The target was a cupin from Virgibacillus: MKIYRFSTAYAKQVTAHESKNLSITPLLKLDKASIQMSYLYLEAGGVVGEHAASTDQLLFVVEGSGEVKGAEGYFLPVQKGEAVYWEQNERHVTQSEHGLTAIVVEAAILNLSHDICAEMIERNERY

The starting binder was an antibody Fv: VH: QVQLVQSGAEVKKPGSSVKVSCKASGGSFSVDDMHWVRQAPGQGLEWIGRIVPSDGYTNYNQKFKGRATITADKSTSTAYMELSSLRSEDTAVYYCAREDLGSGPALFYWGQGTLVTVSS VL: QIQLTQSPSSLSASVGDRVTITCSASSSVYAVYWYQQKPGKAPKAWIYYTNKLLSGVPSRFSGSGSGTDYTLTISSLQPEDFATYYCQQVDKYLVTFGGGTKVEIK

The site spanned several target strands and their neighbouring loops. VH CDR-H2 faced the target's charged E50 and R91, while CDR-H3 reached F75 and the patch around Q95. VL covered target E67, much of the stretch from K69 to L76, and the C-terminal tail. Binder residues carry a VH or VL label here, with sequential numbering along each chain. All structures were modelled, and every effect on binding was a computed judgement of the interface, not a measurement.

## Candidate 1: VL S28->D + VL Y93->R

VL S28 only grazed target R126, whereas VL Y93 lay against target K69, G70, A71 and G73 and hydrogen-bonded to the G70 and R91 backbones. In the prediction, this variant performed far worse than the starting design, the first incumbent. No reliable pose emerged. Replacing a well-seated ring with a positive charge near target K69 and R91 was the likelier cause, though the mutations were not separated.

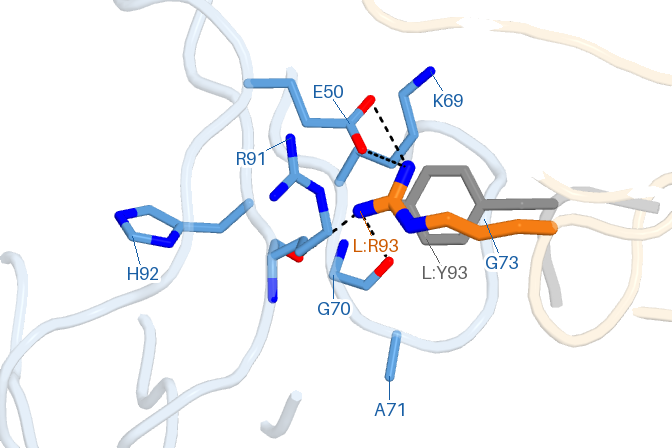
VL Y93->R, with the old side chain gray, the new one orange, and target residues including K69, G70 and R91 blue. Dashes in these pictures mark polar contacts in a single prediction; some don't hold up in repeat predictions, and the text doesn't count them.

## Candidate 2: VH R50->H + VL K92->V

VH R50 formed a salt bridge with target E50, and VL K92 shared a backbone-to-backbone hydrogen bond with target E72. The double mutant was expected to bind far less avidly than the incumbent. It could not be placed with confidence. Histidine, shorter and mostly neutral, probably could not maintain the salt bridge, but the valine may also have contributed.

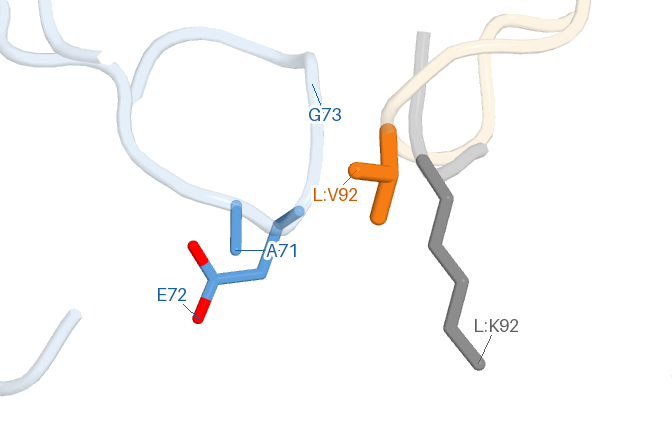
VL K92->V, laid onto the earlier design's pose, beside target A71, E72 and G73.

## Candidate 3: VH L101->I

VH L101 rested against target G45, Q95, S96 and E97. Incorporating isoleucine left predicted affinity about the same. The isomer kept target G45 and Q95 and traded S96 and E97 for V47, apparently an even exchange.

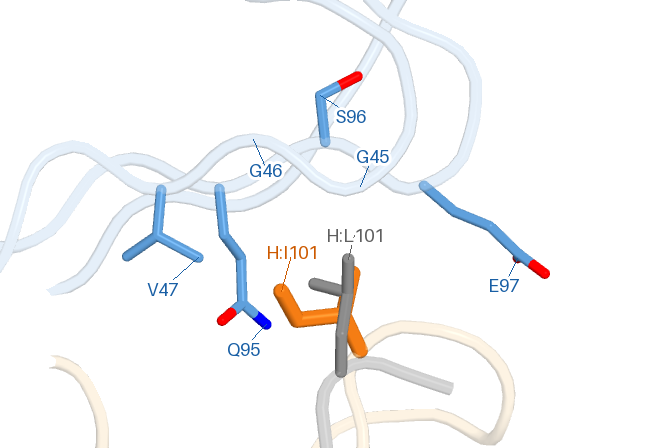
VH L101->I among target G45, V47, Q95, S96 and E97.

## Candidate 4: VH E99->R

VH E99, in CDR-H3, made only glancing contact with target K69 and F75. Arginine, when placed in the incumbent, shifted predicted binding favorably and was carried forward. It lay against target F75 and hydrogen-bonded to Q95, while VL Y30 lost contact with target R126. The longer side chain and its hydrogen-bond donors probably engaged partners that glutamate could not.

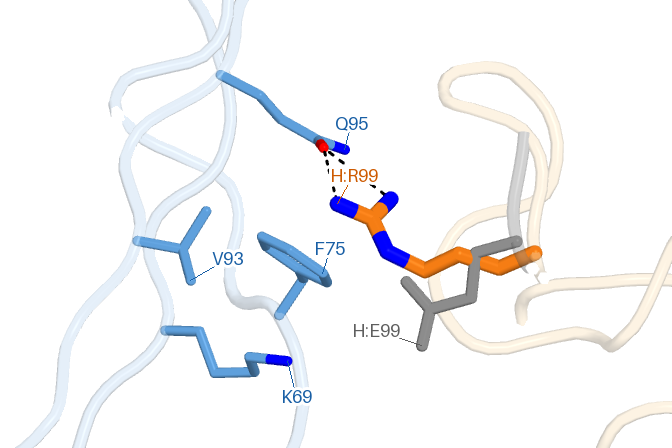
VH E99->R with target K69, F75, V93 and Q95.

## Candidate 5: VH Y57->E

VH Y57, in CDR-H2, leaned on target R91. The computed verdict was a far looser binder than the incumbent. No dependable pose was available to explain it. Although glutamate could in principle pair with arginine, VH D55 already did that job, and the broad tyrosine ring probably offered more than another acid.

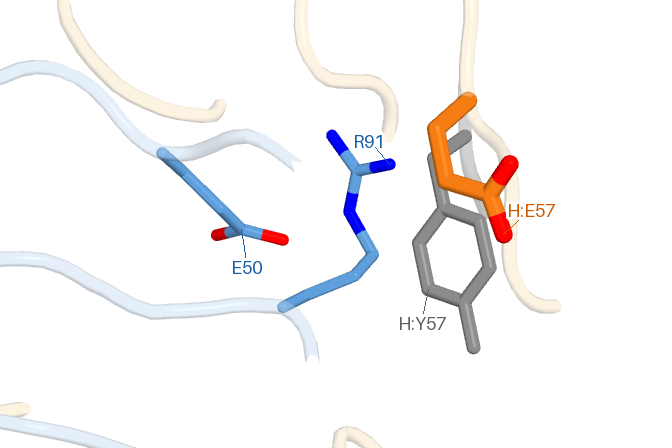
VH Y57->E beside target E50 and R91.

## Candidate 6: VH P105->D

VH P105, in CDR-H3, only brushed target F75 at this stage. Relative to the incumbent, aspartate made the modelled interaction much stronger, and it was kept.

VH D105 formed a salt bridge with target K69, nestled against Y74 and F75, and hydrogen-bonded to the F75 backbone. The backbones of VH G102 and G104 also gained hydrogen bonds to target E67, and VH L101 exchanged target E97 for V47. A short carboxylate apparently suited both the lysine and the exposed backbone, helping to seat the whole loop.

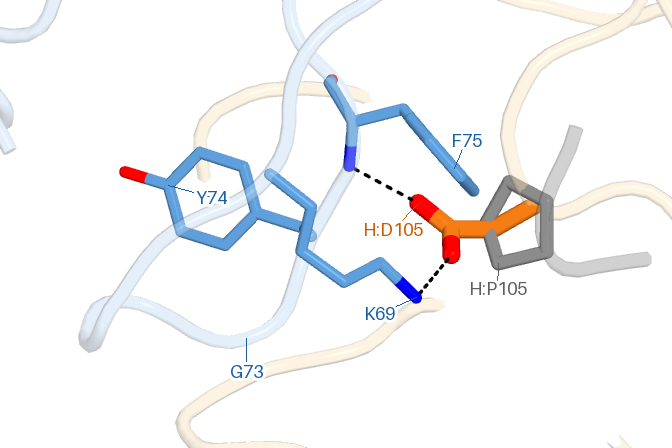
VH P105->D with target K69, G73, Y74 and F75.

## Candidate 7: VH D32->F + VH S54->R

VH D32, in CDR-H1, had no consistent target contact, and VH S54, in CDR-H2, scarcely reached target E50. This variant performed better than the incumbent in the prediction and replaced it.

VH F32 settled on target V47, while VH R54 hydrogen-bonded to the target E50 backbone. These contacts plausibly outweighed the like charges now close together, VH R54 by target R91 and VH R50 by target K69. Neither mutation could be credited alone.

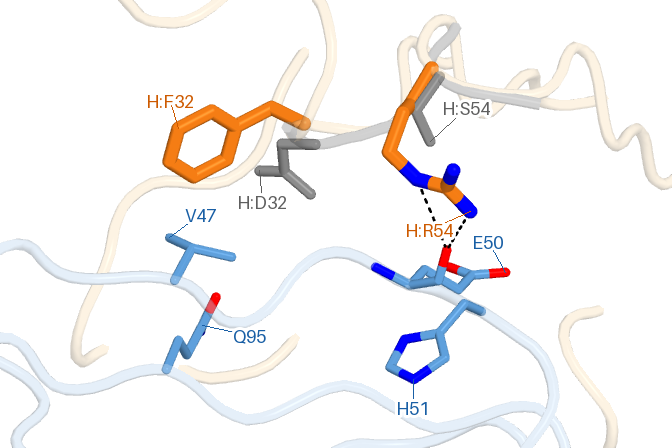
VH D32->F + VH S54->R with target V47, E50, H51 and Q95.

## Candidate 8: VL K92->L

VL K92, in CDR-L3, still held target E72 through its main chain. The binder with leucine was expected to bind about as avidly as the incumbent, which stayed. The hydrogen bond survived, suggesting that the lysine side chain added little.

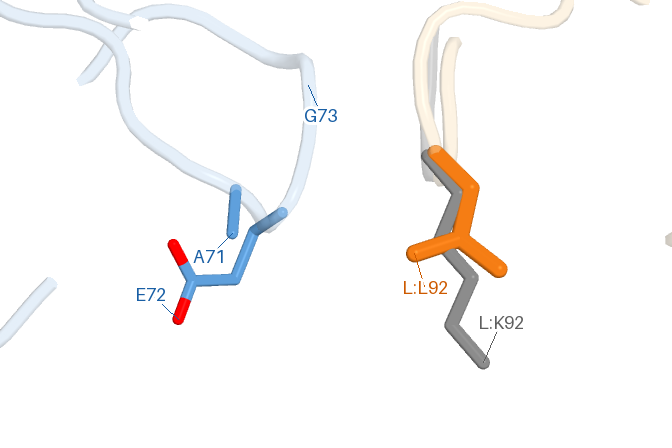
VL K92->L beside target A71, E72 and G73.

## Candidate 9: VH R50->A + VH G102->D

VH R50 paired with target E50, despite the nearby positive charges of target K69 and R91. The VH G102 backbone hydrogen-bonded to target E67. Incorporating both mutations sharply reduced predicted affinity. No trustworthy pose resulted. Alanine could not form the salt bridge, and aspartate would have added bulk and negative charge near target E67, so either could have been responsible.

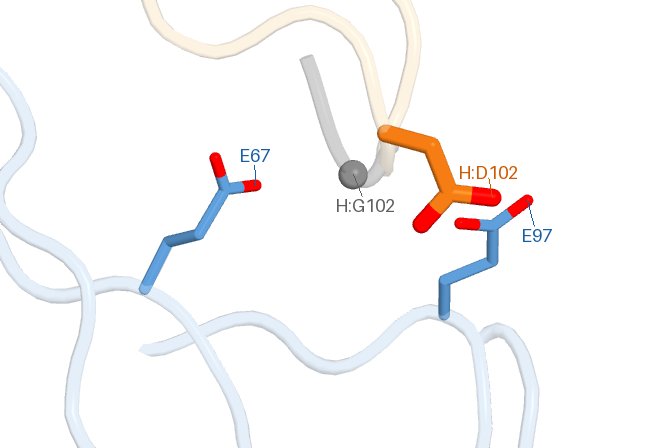
VH G102->D, laid onto the earlier design's pose, near target E67 and E97.

## Candidate 10: VH D105->W

VH D105 paired with target K69, contacted Y74 and F75, and hydrogen-bonded to the F75 backbone. Tryptophan, when placed in the incumbent, shifted predicted binding very unfavorably. The complex could not be modelled confidently. The indole could not replace the salt bridge and may also have been too large for the space.

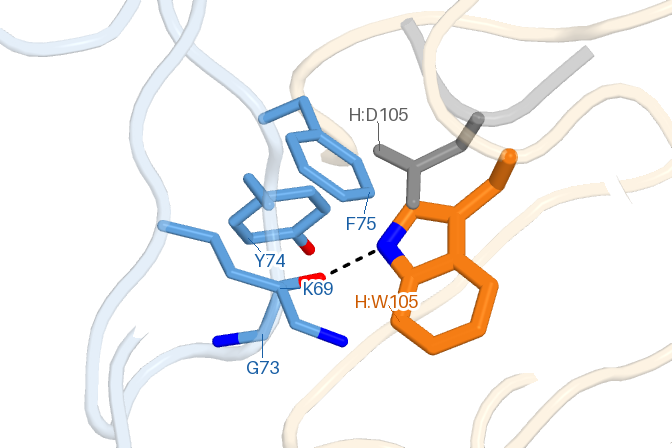
VH D105->W with target K69, G73, Y74 and F75.

## Candidate 11: VH D105->L

This mutation put a nonpolar side chain of similar shape in place of the aspartate that held target K69, Y74 and F75. The prediction was a much looser binder than the incumbent.

VH L105 touched only target F75, and VH G102 and G104 lost their bonds to target E67. New contacts elsewhere, including a VH L101 backbone hydrogen bond to target Q95, evidently did not compensate. Shape without the carboxylate seemed insufficient.

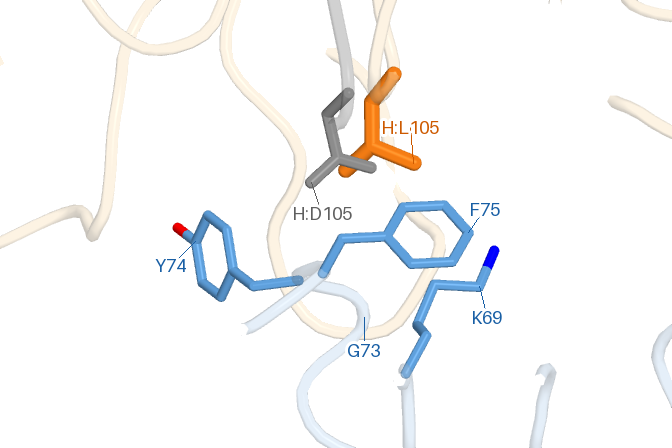
VH D105->L beside target K69, G73, Y74 and F75.

## Candidate 12: VL K92->Q

The only contact made by VL K92 was its backbone bond to target E72. Relative to the incumbent, glutamine made the modelled interaction neither stronger nor weaker and was not kept. The bond persisted, as with leucine, so side-chain polarity appeared unimportant here.

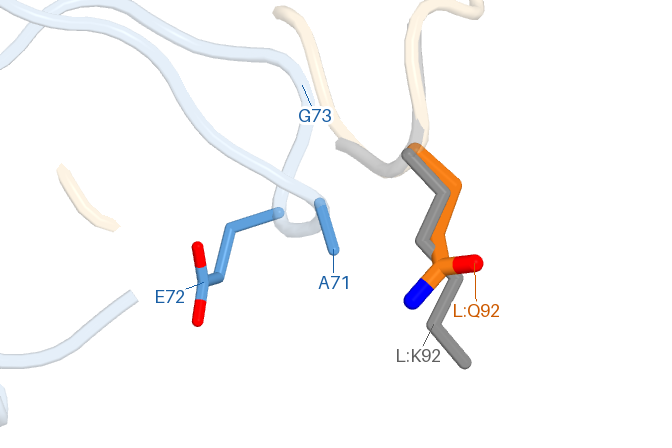
VL K92->Q with target A71, E72 and G73.

## Candidate 13: VH L101->I + VL V90->I

VH L101 contacted target G45, Q95 and E97, and VL V90, in CDR-L3, sat against target Y74. In the prediction, this variant performed on par with the incumbent and did not displace it. VH I101 added target V47 and S96, and VL I90 added target G73. The extra contacts brought no evident benefit, for reasons the structure did not reveal.

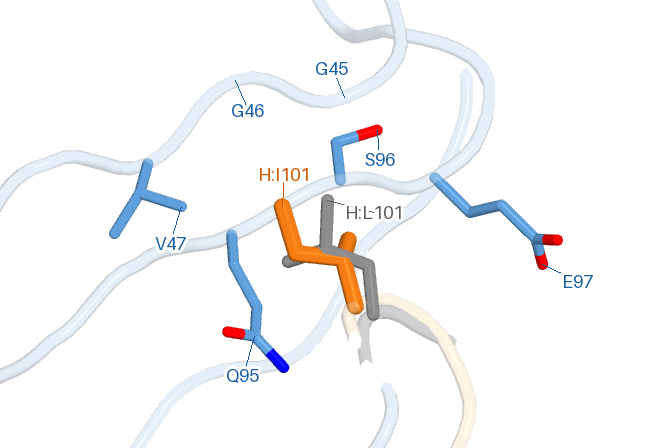
VH L101->I among target G45, V47, Q95, S96 and E97.

## Candidate 14: VH L101->I

Here the leucine against target G45, Q95 and E97 was changed alone in the current incumbent. This binder was expected to bind about as avidly, so leucine stayed. Isoleucine again added target V47 and S96, while VH V31 lost its contact with target V47. The patch seemed to accept either isomer.

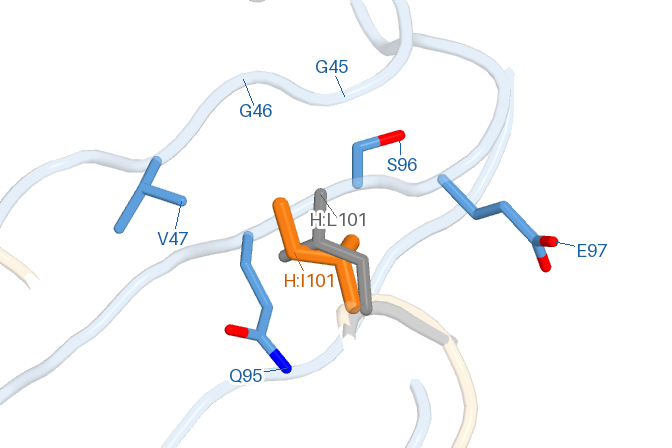
VH L101->I beside target G45 to V47 and Q95 to E97.

## Candidate 15: VL S28->Y

VL S28, in CDR-L1, now lay against target Y127. Incorporating tyrosine did not appreciably alter predicted affinity, and the incumbent stood. The ring reached both target R126 and Y127. Chain ends are often mobile, which may explain why covering more of this one achieved little.

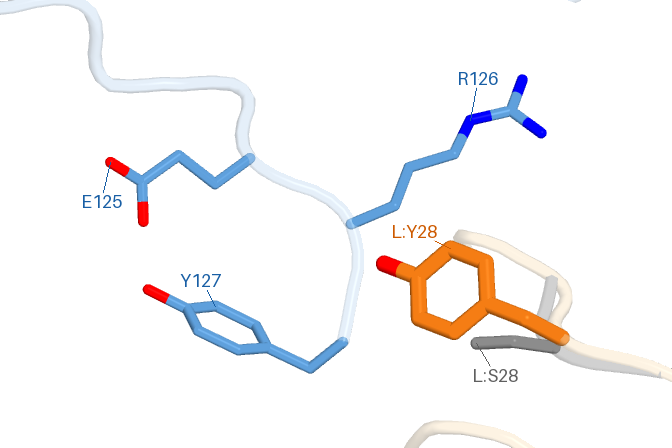
VL S28->Y with target E125, R126 and Y127.

## Candidate 16: VH D105->V

Valine replaced the aspartate that bridged to target K69, touched Y74 and F75, and bonded to the F75 backbone. Placed in the incumbent, it shifted predicted binding strongly for the worse.

VH V105 still touched both aromatic residues, but the salt bridge and hydrogen bond were gone, as were the bonds from VH G102 and G104 to target E67. Together with leucine and tryptophan, this suggested that aspartate's value lay in its polar contacts rather than in simply removing proline.

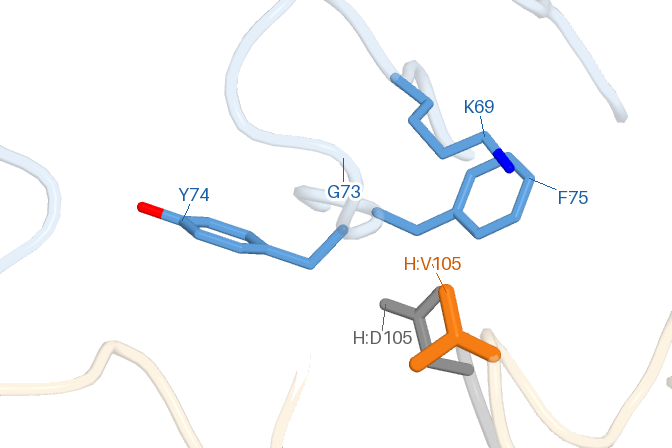
VH D105->V with target K69, G73, Y74 and F75.

## The resulting design

The best design overall was candidate 7, carrying VH D32->F + VH S54->R + VH E99->R + VH P105->D, and it was predicted to bind far better than the start.

Its sequence was: VH: QVQLVQSGAEVKKPGSSVKVSCKASGGSFSVFDMHWVRQAPGQGLEWIGRIVPRDGYTNYNQKFKGRATITADKSTSTAYMELSSLRSEDTAVYYCARRDLGSGDALFYWGQGTLVTVSS VL: QIQLTQSPSSLSASVGDRVTITCSASSSVYAVYWYQQKPGKAPKAWIYYTNKLLSGVPSRFSGSGSGTDYTLTISSLQPEDFATYYCQQVDKYLVTFGGGTKVEIK

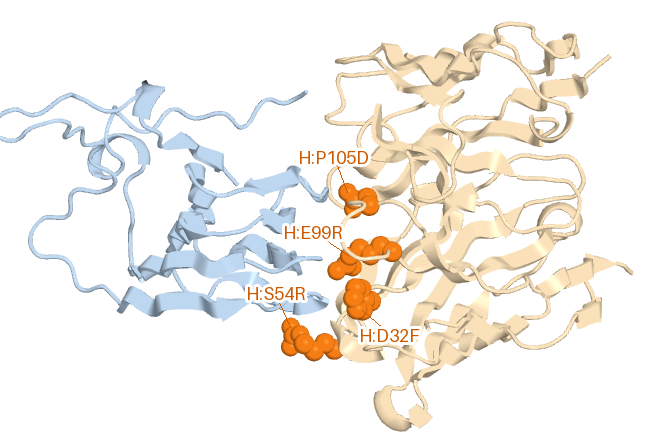
The whole final complex, with the target pale blue, the binder pale orange, and side chains that differ from the start as orange spheres.

Above all, the predictions favored aspartate at VH 105, engaging target K69 and the F75 backbone, with the glycines at VH 102 and 104 bonded to target E67. They also favored arginine at VH 99, reaching target F75 and Q95. Phenylalanine at VH 32 and arginine at VH 54, meeting target V47 and E50, were favored as a pair.

The predictions supported keeping tyrosine at VH 57 against target R91. VH R50, paired with target E50, and VL Y93, seated by target G70, also looked worth keeping, although that evidence came only from double mutants. There was more freedom at VH 101, which took leucine or isoleucine, and at VL 92, which took lysine, leucine or glutamine. Isoleucine at VL 90 and tyrosine at VL 28 were tolerated without gain.

What the predictions disfavored most clearly was a hydrophobic side chain in place of VH D105 or an acid in place of VH Y57. They rewarded polar groups placed to meet specific partners, while extra contact area alone was often not enough.